The starting design is a helical minibinder of 77 residues, modelled against a DUF3006 domain-containing protein from Gemmiger. Nobody has measured binding here: every structure and outcome is a computer prediction.

The starting binder: SMIKKYKAQIKVLAVELNADQAIVDSLSAQAEALRKKGLEDSPEGKKLKTQIAKLEYVMYKKVKQSDALDEKIAALQ

The target: MLCSVDRITPRTVYLEDEEGRTLTVAPDQLAPGVAEGDLVRQESDNLWHTDPAATEARRARIRARLDRLNRKEP

In silico complex, binder last:
């Protein structure tokens, strides 16, 4: 399940799934180096790790949509 | 009509997405300058990385909204 890190507090990490639902996890459930705004996935070690492939796919989708929106139409 | 309303909403999202992309480009240039100085892991570099990631997430949600509006238009035609 892919989530965005919405907010990190000393007691609670707020994650948002792709449907906009909020999940909460403990800060020690984040792998080292995870920051607010990161795309994360829970892996076999039960920690949430950044997902670089998902990040690049999201950037590609944003660029593709912008290219379509900026195209002149008849 | 509903199609005209949906198209107007897509135009608003397009304006917002272009503005957001300009901000991402500016922040990315700043992050790159820090990276060339070896400062990407500094507090400033980490803050820029977070700002970019958060804005890209906002942009992604707007892309999904824009795509959903296209689907609604297609369903009405």

The binder's second helix supplies most of the interface. Its Ala53, Lys54 and Tyr57 meet an acidic patch of target strands and loops, while its later turns follow a target helix bearing Arg58, Arg59, Arg61, Ile62 and Arg65. The binder's first helix covers Leu66, Leu69 and Asn70 further along that target helix. Every swap is made in the binder, and each mutant is compared with the parent, the best design so far.

Tyr60 hydrogen-bonds to target Glu18 and Arg61 and lies against Arg58 and Arg61, so does Tyr60→Asp weaken or strengthen the binder's grip?

It strengthens the predicted grip, and this mutant becomes the parent. Asp60 still touches target Arg58 and forms a salt bridge with Arg61, which gives up its bridge to binder Asp67. A small side chain probably fits among these arginines more easily than a bulky ring; how much the charge adds is uncertain.

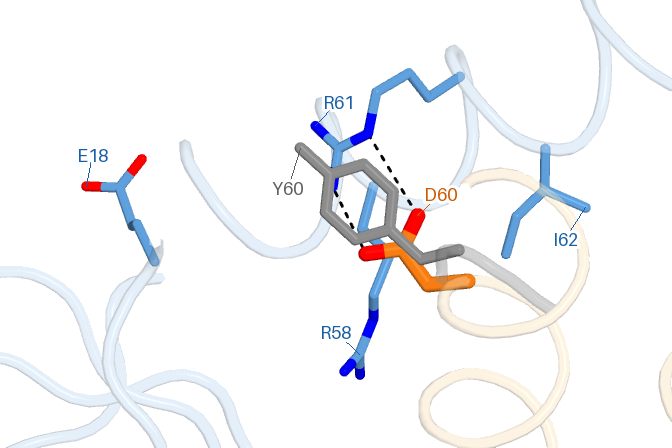
Tyr60→Asp, with the old side chain gray, the new one orange, and target Glu18, Arg58, Arg61 and Ile62 blue. These views use one predicted model apiece and draw its polar contacts as dashes; only those that persist from model to model count as bonds in the text.

Tyr57 rests on target Ser4, Asp6 and Gly37 and hydrogen-bonds to Asp6 and Glu16. Does Tyr57→Phe improve binding, or is it a liability?

It's a predicted liability, so tyrosine stays. Phe57 touches target Ser4 and Glu16 but makes no hydrogen bonds. A rigid ring may suit this polar patch poorly when it has no hydroxyl to offer.

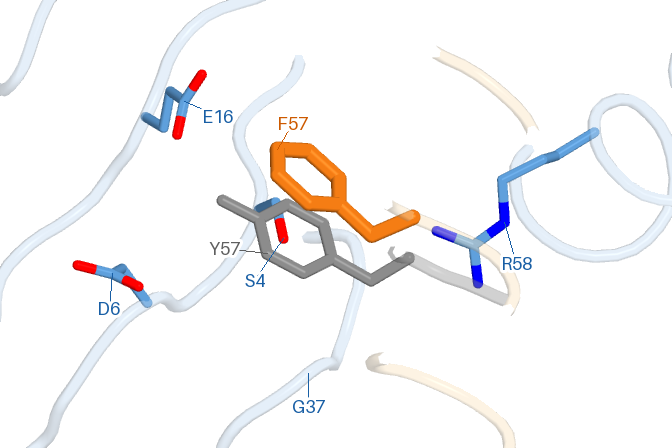
Tyr57→Phe beside target Ser4, Asp6, Glu16 and Gly37.

With Gln21 against target Leu66, and Asp60 engaging target Arg58 and Arg61, does Gln21→Glu/Asp60→Ala weaken or strengthen binding?

Neither; modelled binding is steady, and the parent stands. Glu21 still meets target Leu66, and Ala60 touches target Arg58 without the bridge to Arg61. This suggests that small size matters more than charge at position 60, though the accompanying swap could mask a loss.

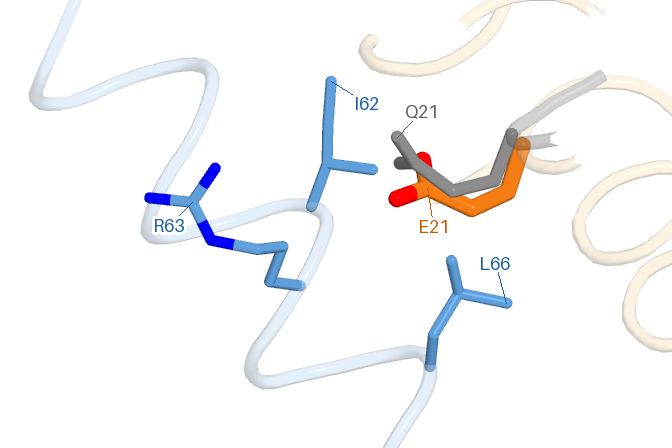
Gln21→Glu near target Ile62, Arg63 and Leu66.

Ile52 only grazes target Arg59. What does Ile52→Glu do to affinity?

It leaves predicted affinity about the same and is not kept. Glu52 gains a salt bridge with target Arg59, but pairing charges means stripping some water from both, which may cancel the benefit.

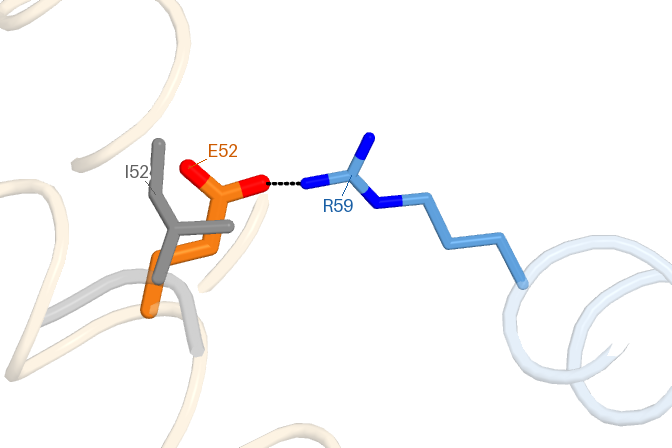
Ile52→Glu with target Arg59.

Met59 lies against target Ile62. Would Met59→His loosen or tighten the binder's hold?

It loosens the computed hold greatly, and methionine remains. His59 still touches target Ile62, so a missing partner is not the explanation. More likely, flexible, nonpolar methionine molds itself to the isoleucine in a way that a stiff, polar ring cannot.

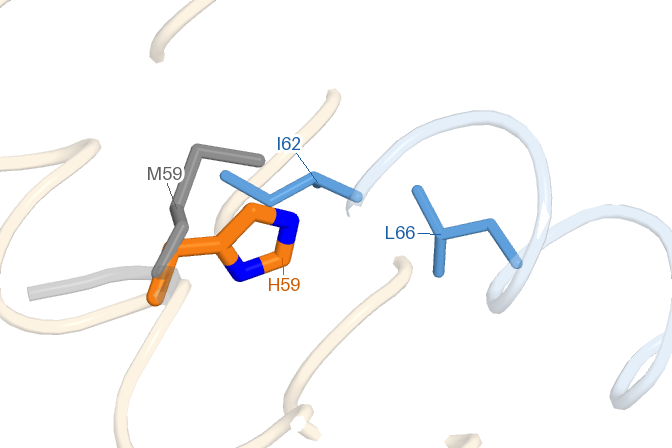
Met59→His facing target Ile62 and Leu66.

Glu56 pairs with target Arg59 and touches Ile62, while Tyr57 bonds to target Asp6 and Glu16. Is Glu56→Trp/Tyr57→His an improvement or a liability?

It's a liability in the prediction, and both swaps are dropped. Trp56 spreads over target Arg59, Ile62 and Arg63, and His57 hydrogen-bonds to target Ser4, Glu16 and Arg58. Elsewhere, binder Asp60 reaches target Ile62, but binder Ala14 leaves target Leu69 and binder Ser66 loses its bonds to target Arg65. The new contacts may shift the binder at the expense of distant ones, though neither swap can be blamed alone.

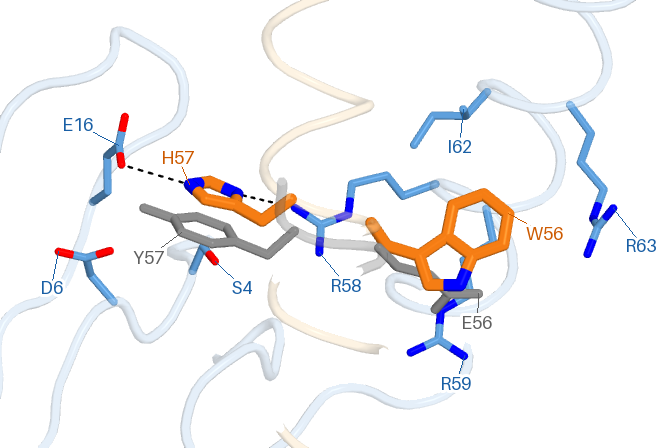
Glu56→Trp/Tyr57→His among target Ser4, Asp6, Glu16, Arg58, Arg59, Ile62 and Arg63.

Ile10 brushes target Arg65 and Leu69, and Lys54 forms a salt bridge with target Glu36. Does Ile10→Leu/Lys54→Glu weaken or strengthen binding?

Neither; predicted binding holds steady, and the parent is retained. Leu10 is just as peripheral, while Glu54 puts a negative charge beside target Glu36. Water may screen this loop site enough that its charge pairing counts for little.

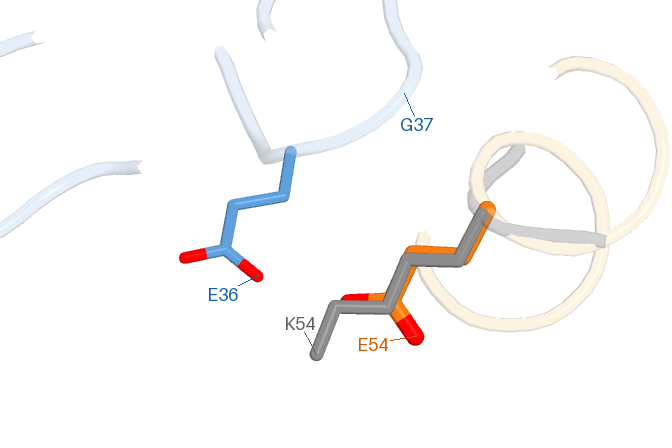
Lys54→Glu beside target Glu36 and Gly37.

In the parent, Lys64 makes only glancing contact with target Glu18. What does Lys64→Pro do to affinity?

Computed affinity is essentially unchanged, and lysine stays. Pro64 has no lasting contact with the target. Proline usually disrupts a helix, and the contacts do not explain why it is tolerated here.

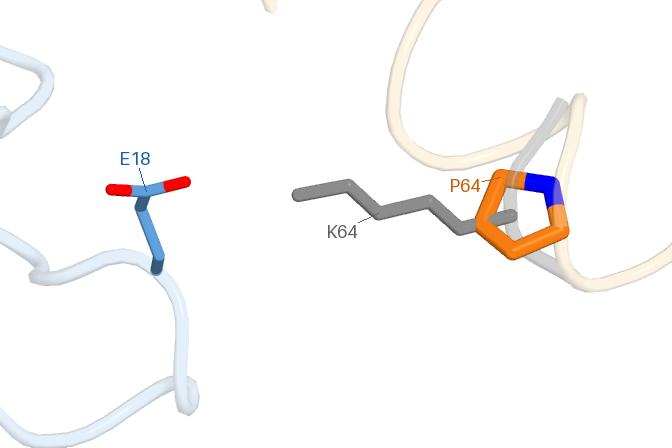
Lys64→Pro near target Glu18.

Asp67 forms a salt bridge with target Arg65, while the binder's own Leu69 has no regular partner on the target. Does Asp67→Asn/Leu69→Asn weaken or strengthen the grip?

It strengthens the modelled grip, and both swaps pass into the new parent. Asn67 hydrogen-bonds to target Arg65, and Asn69 stays off the interface. Trading a salt bridge for a hydrogen bond does not obviously explain a gain, and the credit belongs to the pair.

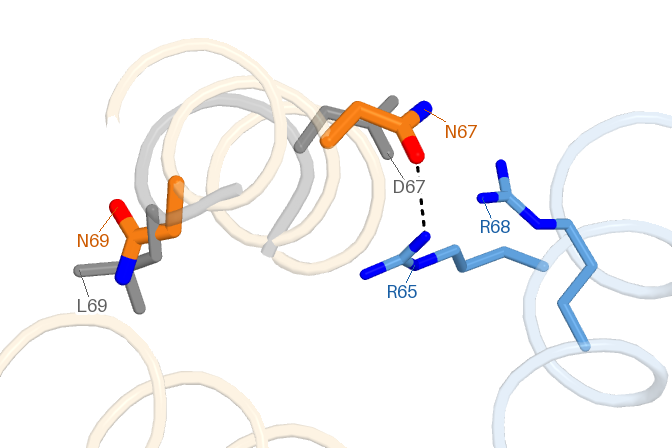
Asp67→Asn/Leu69→Asn with target Arg65 and Arg68.

Lys37, in the first helix, makes no sustained contact with the target. Does Lys37→Gln help binding or hurt it?

Neither; it's predicted to be neutral and is left behind. Gln37 finds no partner either, which is probably why losing the charge matters little.

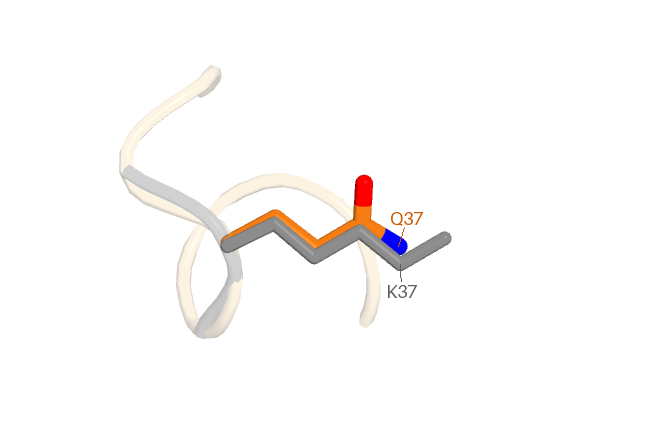
Lys37→Gln, with no target residue near enough to draw.

Leu17 leans on target Leu66, and Tyr57 bonds to target Asp6 and Glu16. Does Leu17→Phe/Tyr57→Leu weaken or strengthen binding?

It weakens predicted binding, so the parent stays. Phe17 reaches target Ile62, Leu66 and Leu69, while Leu57 touches only target Ser4. Binder Glu56 and Val63 pick up target Arg58 and Arg61, respectively, but binder Asn18 and Ser66 lose their hydrogen bonds to target Asn70 and Arg65. The larger residue at 17 may wedge the helices apart, although this mutant alone cannot separate the swaps.

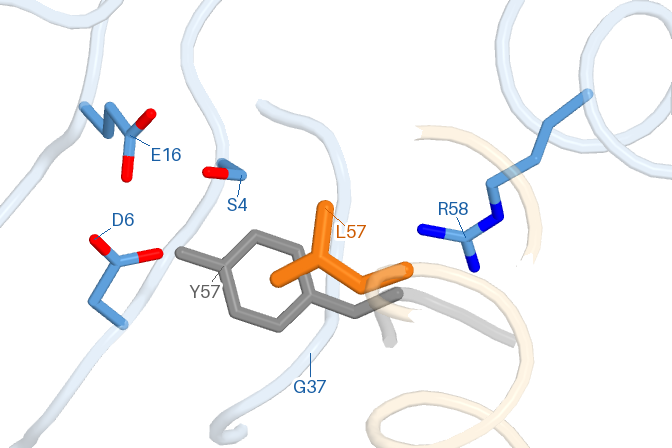
Tyr57→Leu beside target Ser4, Asp6, Glu16 and Gly37.

With Tyr57 bonded to the target's acidic strands and Asn67 to target Arg65, what does Tyr57→Met/Asn67→Glu do to affinity?

It leaves expected affinity much as it is, and neither swap is kept. Met57 covers target Ser4, Asp6 and Gly37 without hydrogen bonds, and Glu67 simply rests against target Arg65. A flexible chain covering the same surface may be able to stand in for tyrosine.

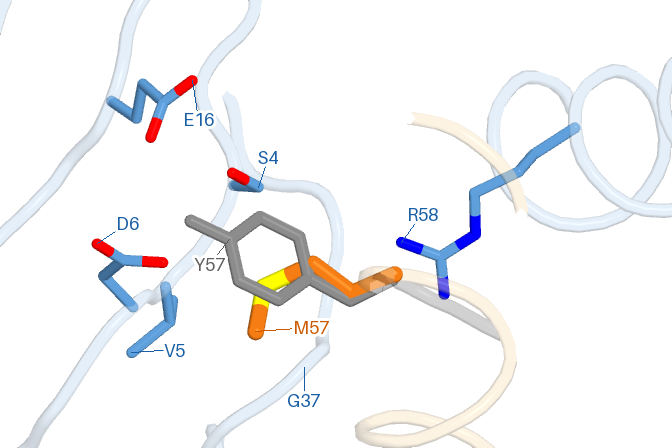
Tyr57→Met over target Ser4, Val5, Asp6, Glu16 and Gly37.

Ala53 sits against target Gly37, and the parent's Lys61 forms a salt bridge with target Glu16. Does Ala53→Lys/Lys61→Met loosen or tighten the grip?

It loosens the predicted grip sharply, and the mutant is discarded. Lys53 touches target Gly37 and bridges to Asp38, but Met61 has no stable partner, and binder Tyr57 loses hold of target Asp6. Crowding at position 53, the lost bridge at 61, or both could be responsible.

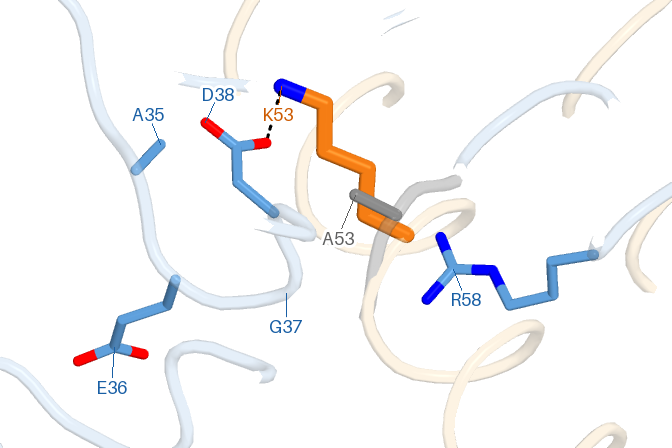
Ala53→Lys near target Ala35, Glu36, Gly37 and Asp38.

Val63 nestles against target Ile62 and Arg65. Does Val63→Glu improve binding, or is it a liability?

Neither; the computed effect is neutral, and valine stays. Glu63 touches target Arg61, Ile62 and Arg65 and forms a salt bridge with the last. Binder Ser66 now leans on that arginine but loses its backbone hydrogen bond to it, so gain and loss may balance.

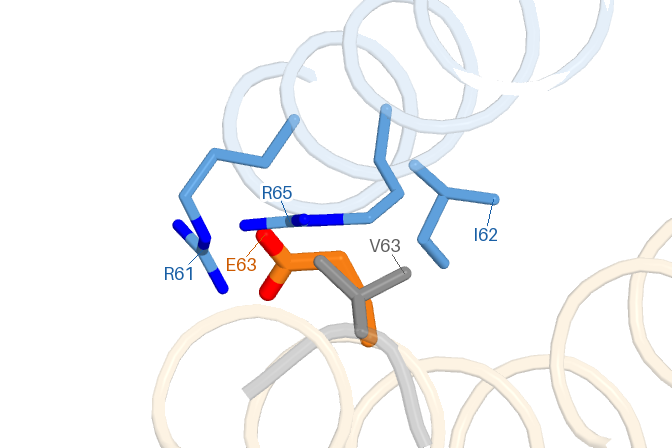
Val63→Glu among target Arg61, Ile62 and Arg65.

Tyr57 covers target Ser4, Asp6 and Gly37 and bonds to Asp6 and Glu16. Does Tyr57→Leu by itself weaken or strengthen binding?

Neither; modelled binding is steady, and the parent is unchanged. Leu57 touches target Ser4 and Gly37, and binder Glu56 gains a bridge to target Arg58, perhaps offsetting the missing hydrogen bonds. The earlier setback with Leu17→Phe/Tyr57→Leu therefore points to Phe17, alone or in combination with Leu57.

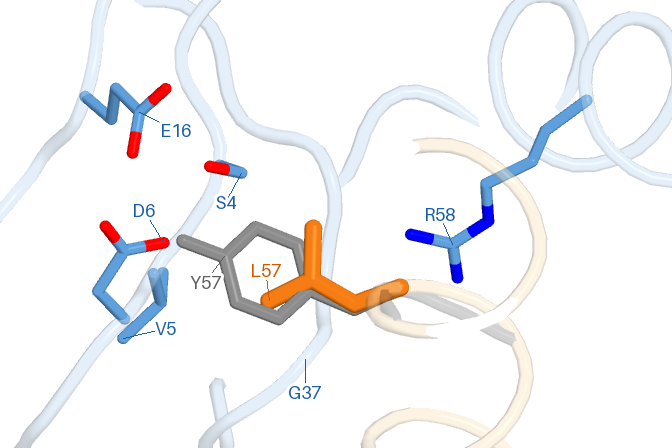
Tyr57→Leu over target Ser4, Asp6, Glu16, Gly37 and Arg58.

Asn18 hydrogen-bonds to target Asn70. What does Asn18→Arg do to affinity?

Predicted affinity stays about level, so asparagine remains. Arg18 also bonds to target Asn70, suggesting that either polar side chain can do the job.

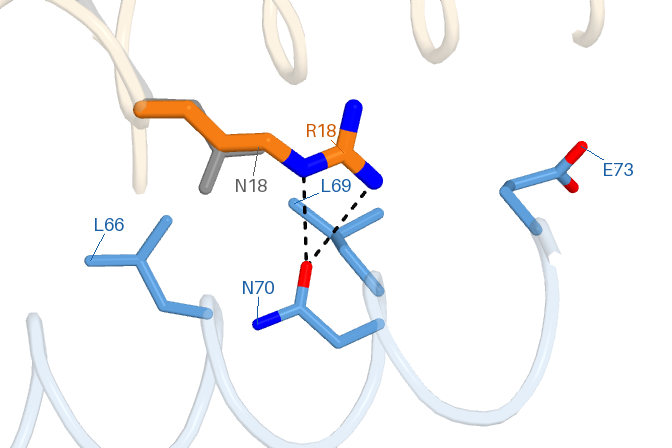
Asn18→Arg near target Leu66, Leu69, Asn70 and Glu73.

With Leu17 on target Leu66 and Lys54 paired with target Glu36, does Leu17→Val/Lys54→Arg weaken or strengthen the hold?

Neither; the computed hold is essentially unchanged, and the parent stands. Val17 and Arg54 keep the same partners, presumably because one is still nonpolar and the other still positive.

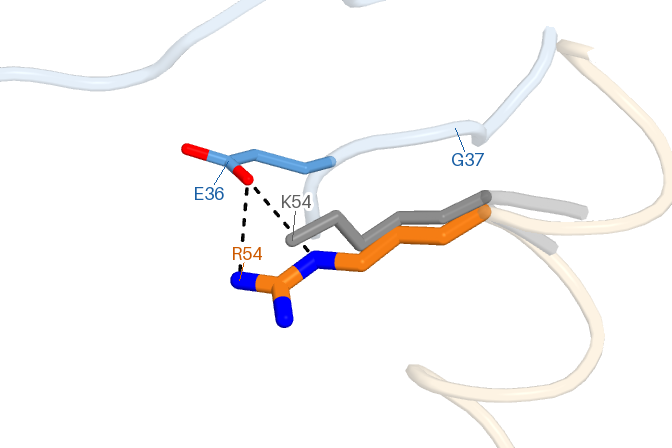
Lys54→Arg beside target Glu36 and Gly37.

Ala14, in the first helix, touches target Leu69. Is Ala14→Lys an improvement or a liability?

It improves predicted binding and joins the parent. Lys14 lies along target Leu69 and Asn70 and hydrogen-bonds to the backbone of that leucine. Its long carbon chain probably adds packing while carrying the amino group within reach of a backbone carbonyl.

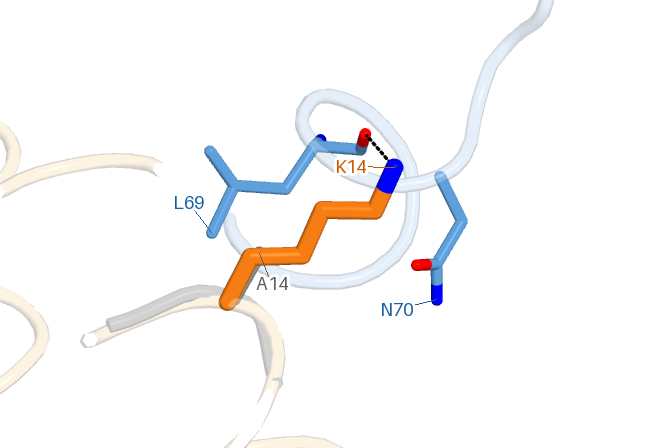
Ala14→Lys with target Leu69 and Asn70.

Gln21 rests on target Leu66, and Asn67 hydrogen-bonds to target Arg65. Does Gln21→Ser/Asn67→His weaken or strengthen binding?

Neither; predicted binding is steady, and the swaps are not adopted. Ser21 and His67 only skim those same partners, which suggests that these contacts bear little of the load.

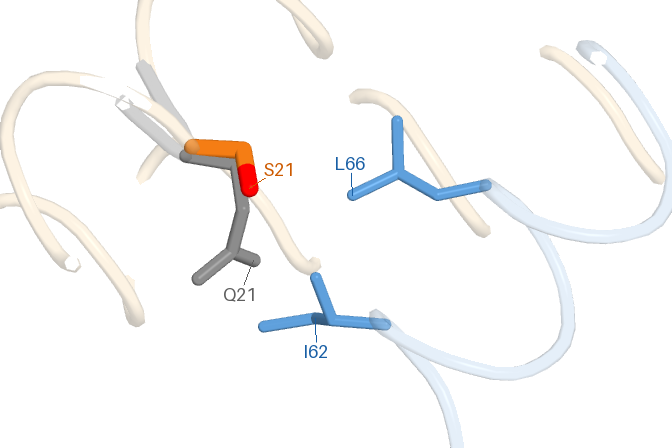
Gln21→Ser near target Ile62 and Leu66.

The best design overall carries Ala14→Lys/Tyr60→Asp/Asp67→Asn/Leu69→Asn. It fares far better than the starting design in the predictions, and its interface is modelled with confidence.

Its sequence: SMIKKYKAQIKVLKVELNADQAIVDSLSAQAEALRKKGLEDSPEGKKLKTQIAKLEYVMDKKVKQSNANDEKIAALQ

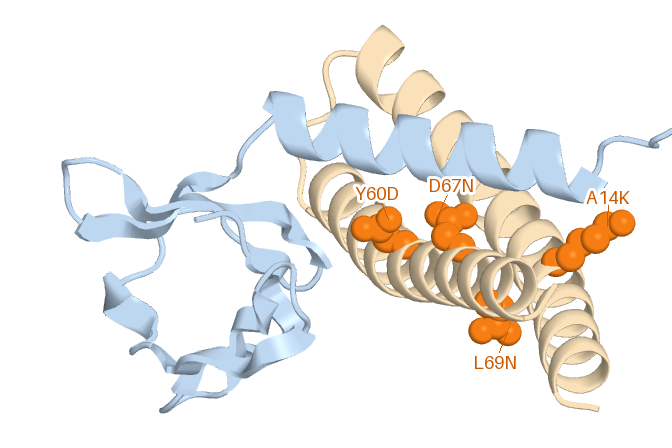
The final complex, with the target pale blue, the binder pale orange and the side chains that differ from the start as orange spheres.

What, then, does this target want from a binder?

The predictions favor nonpolar cover for target Ile62 and Leu66. That means methionine at binder position 59, where histidine is very costly, and leucine or valine at 17 in preference to phenylalanine. Around that core, they favor a small residue such as aspartate at 60, facing target Arg58 and Arg61, and lysine at 14, reaching the backbone of target Leu69. They also favor the asparagines at binder positions 67 and 69, taken as a pair. Hydrogen bonds from binder position 18 to target Asn70, and from binder Ser66 to target Arg65, look worth preserving.

On the acidic strands, the predictions favor tyrosine at 57 over phenylalanine, while tolerating leucine and, in a paired swap, methionine. Binder Ala53 and Lys61 are best retained, since replacing them together brings a large predicted loss. Extra salt bridges from positions 52 and 63 bring no computed gain, and the predictions argue against bulky swaps that collect new contacts while established ones slip away.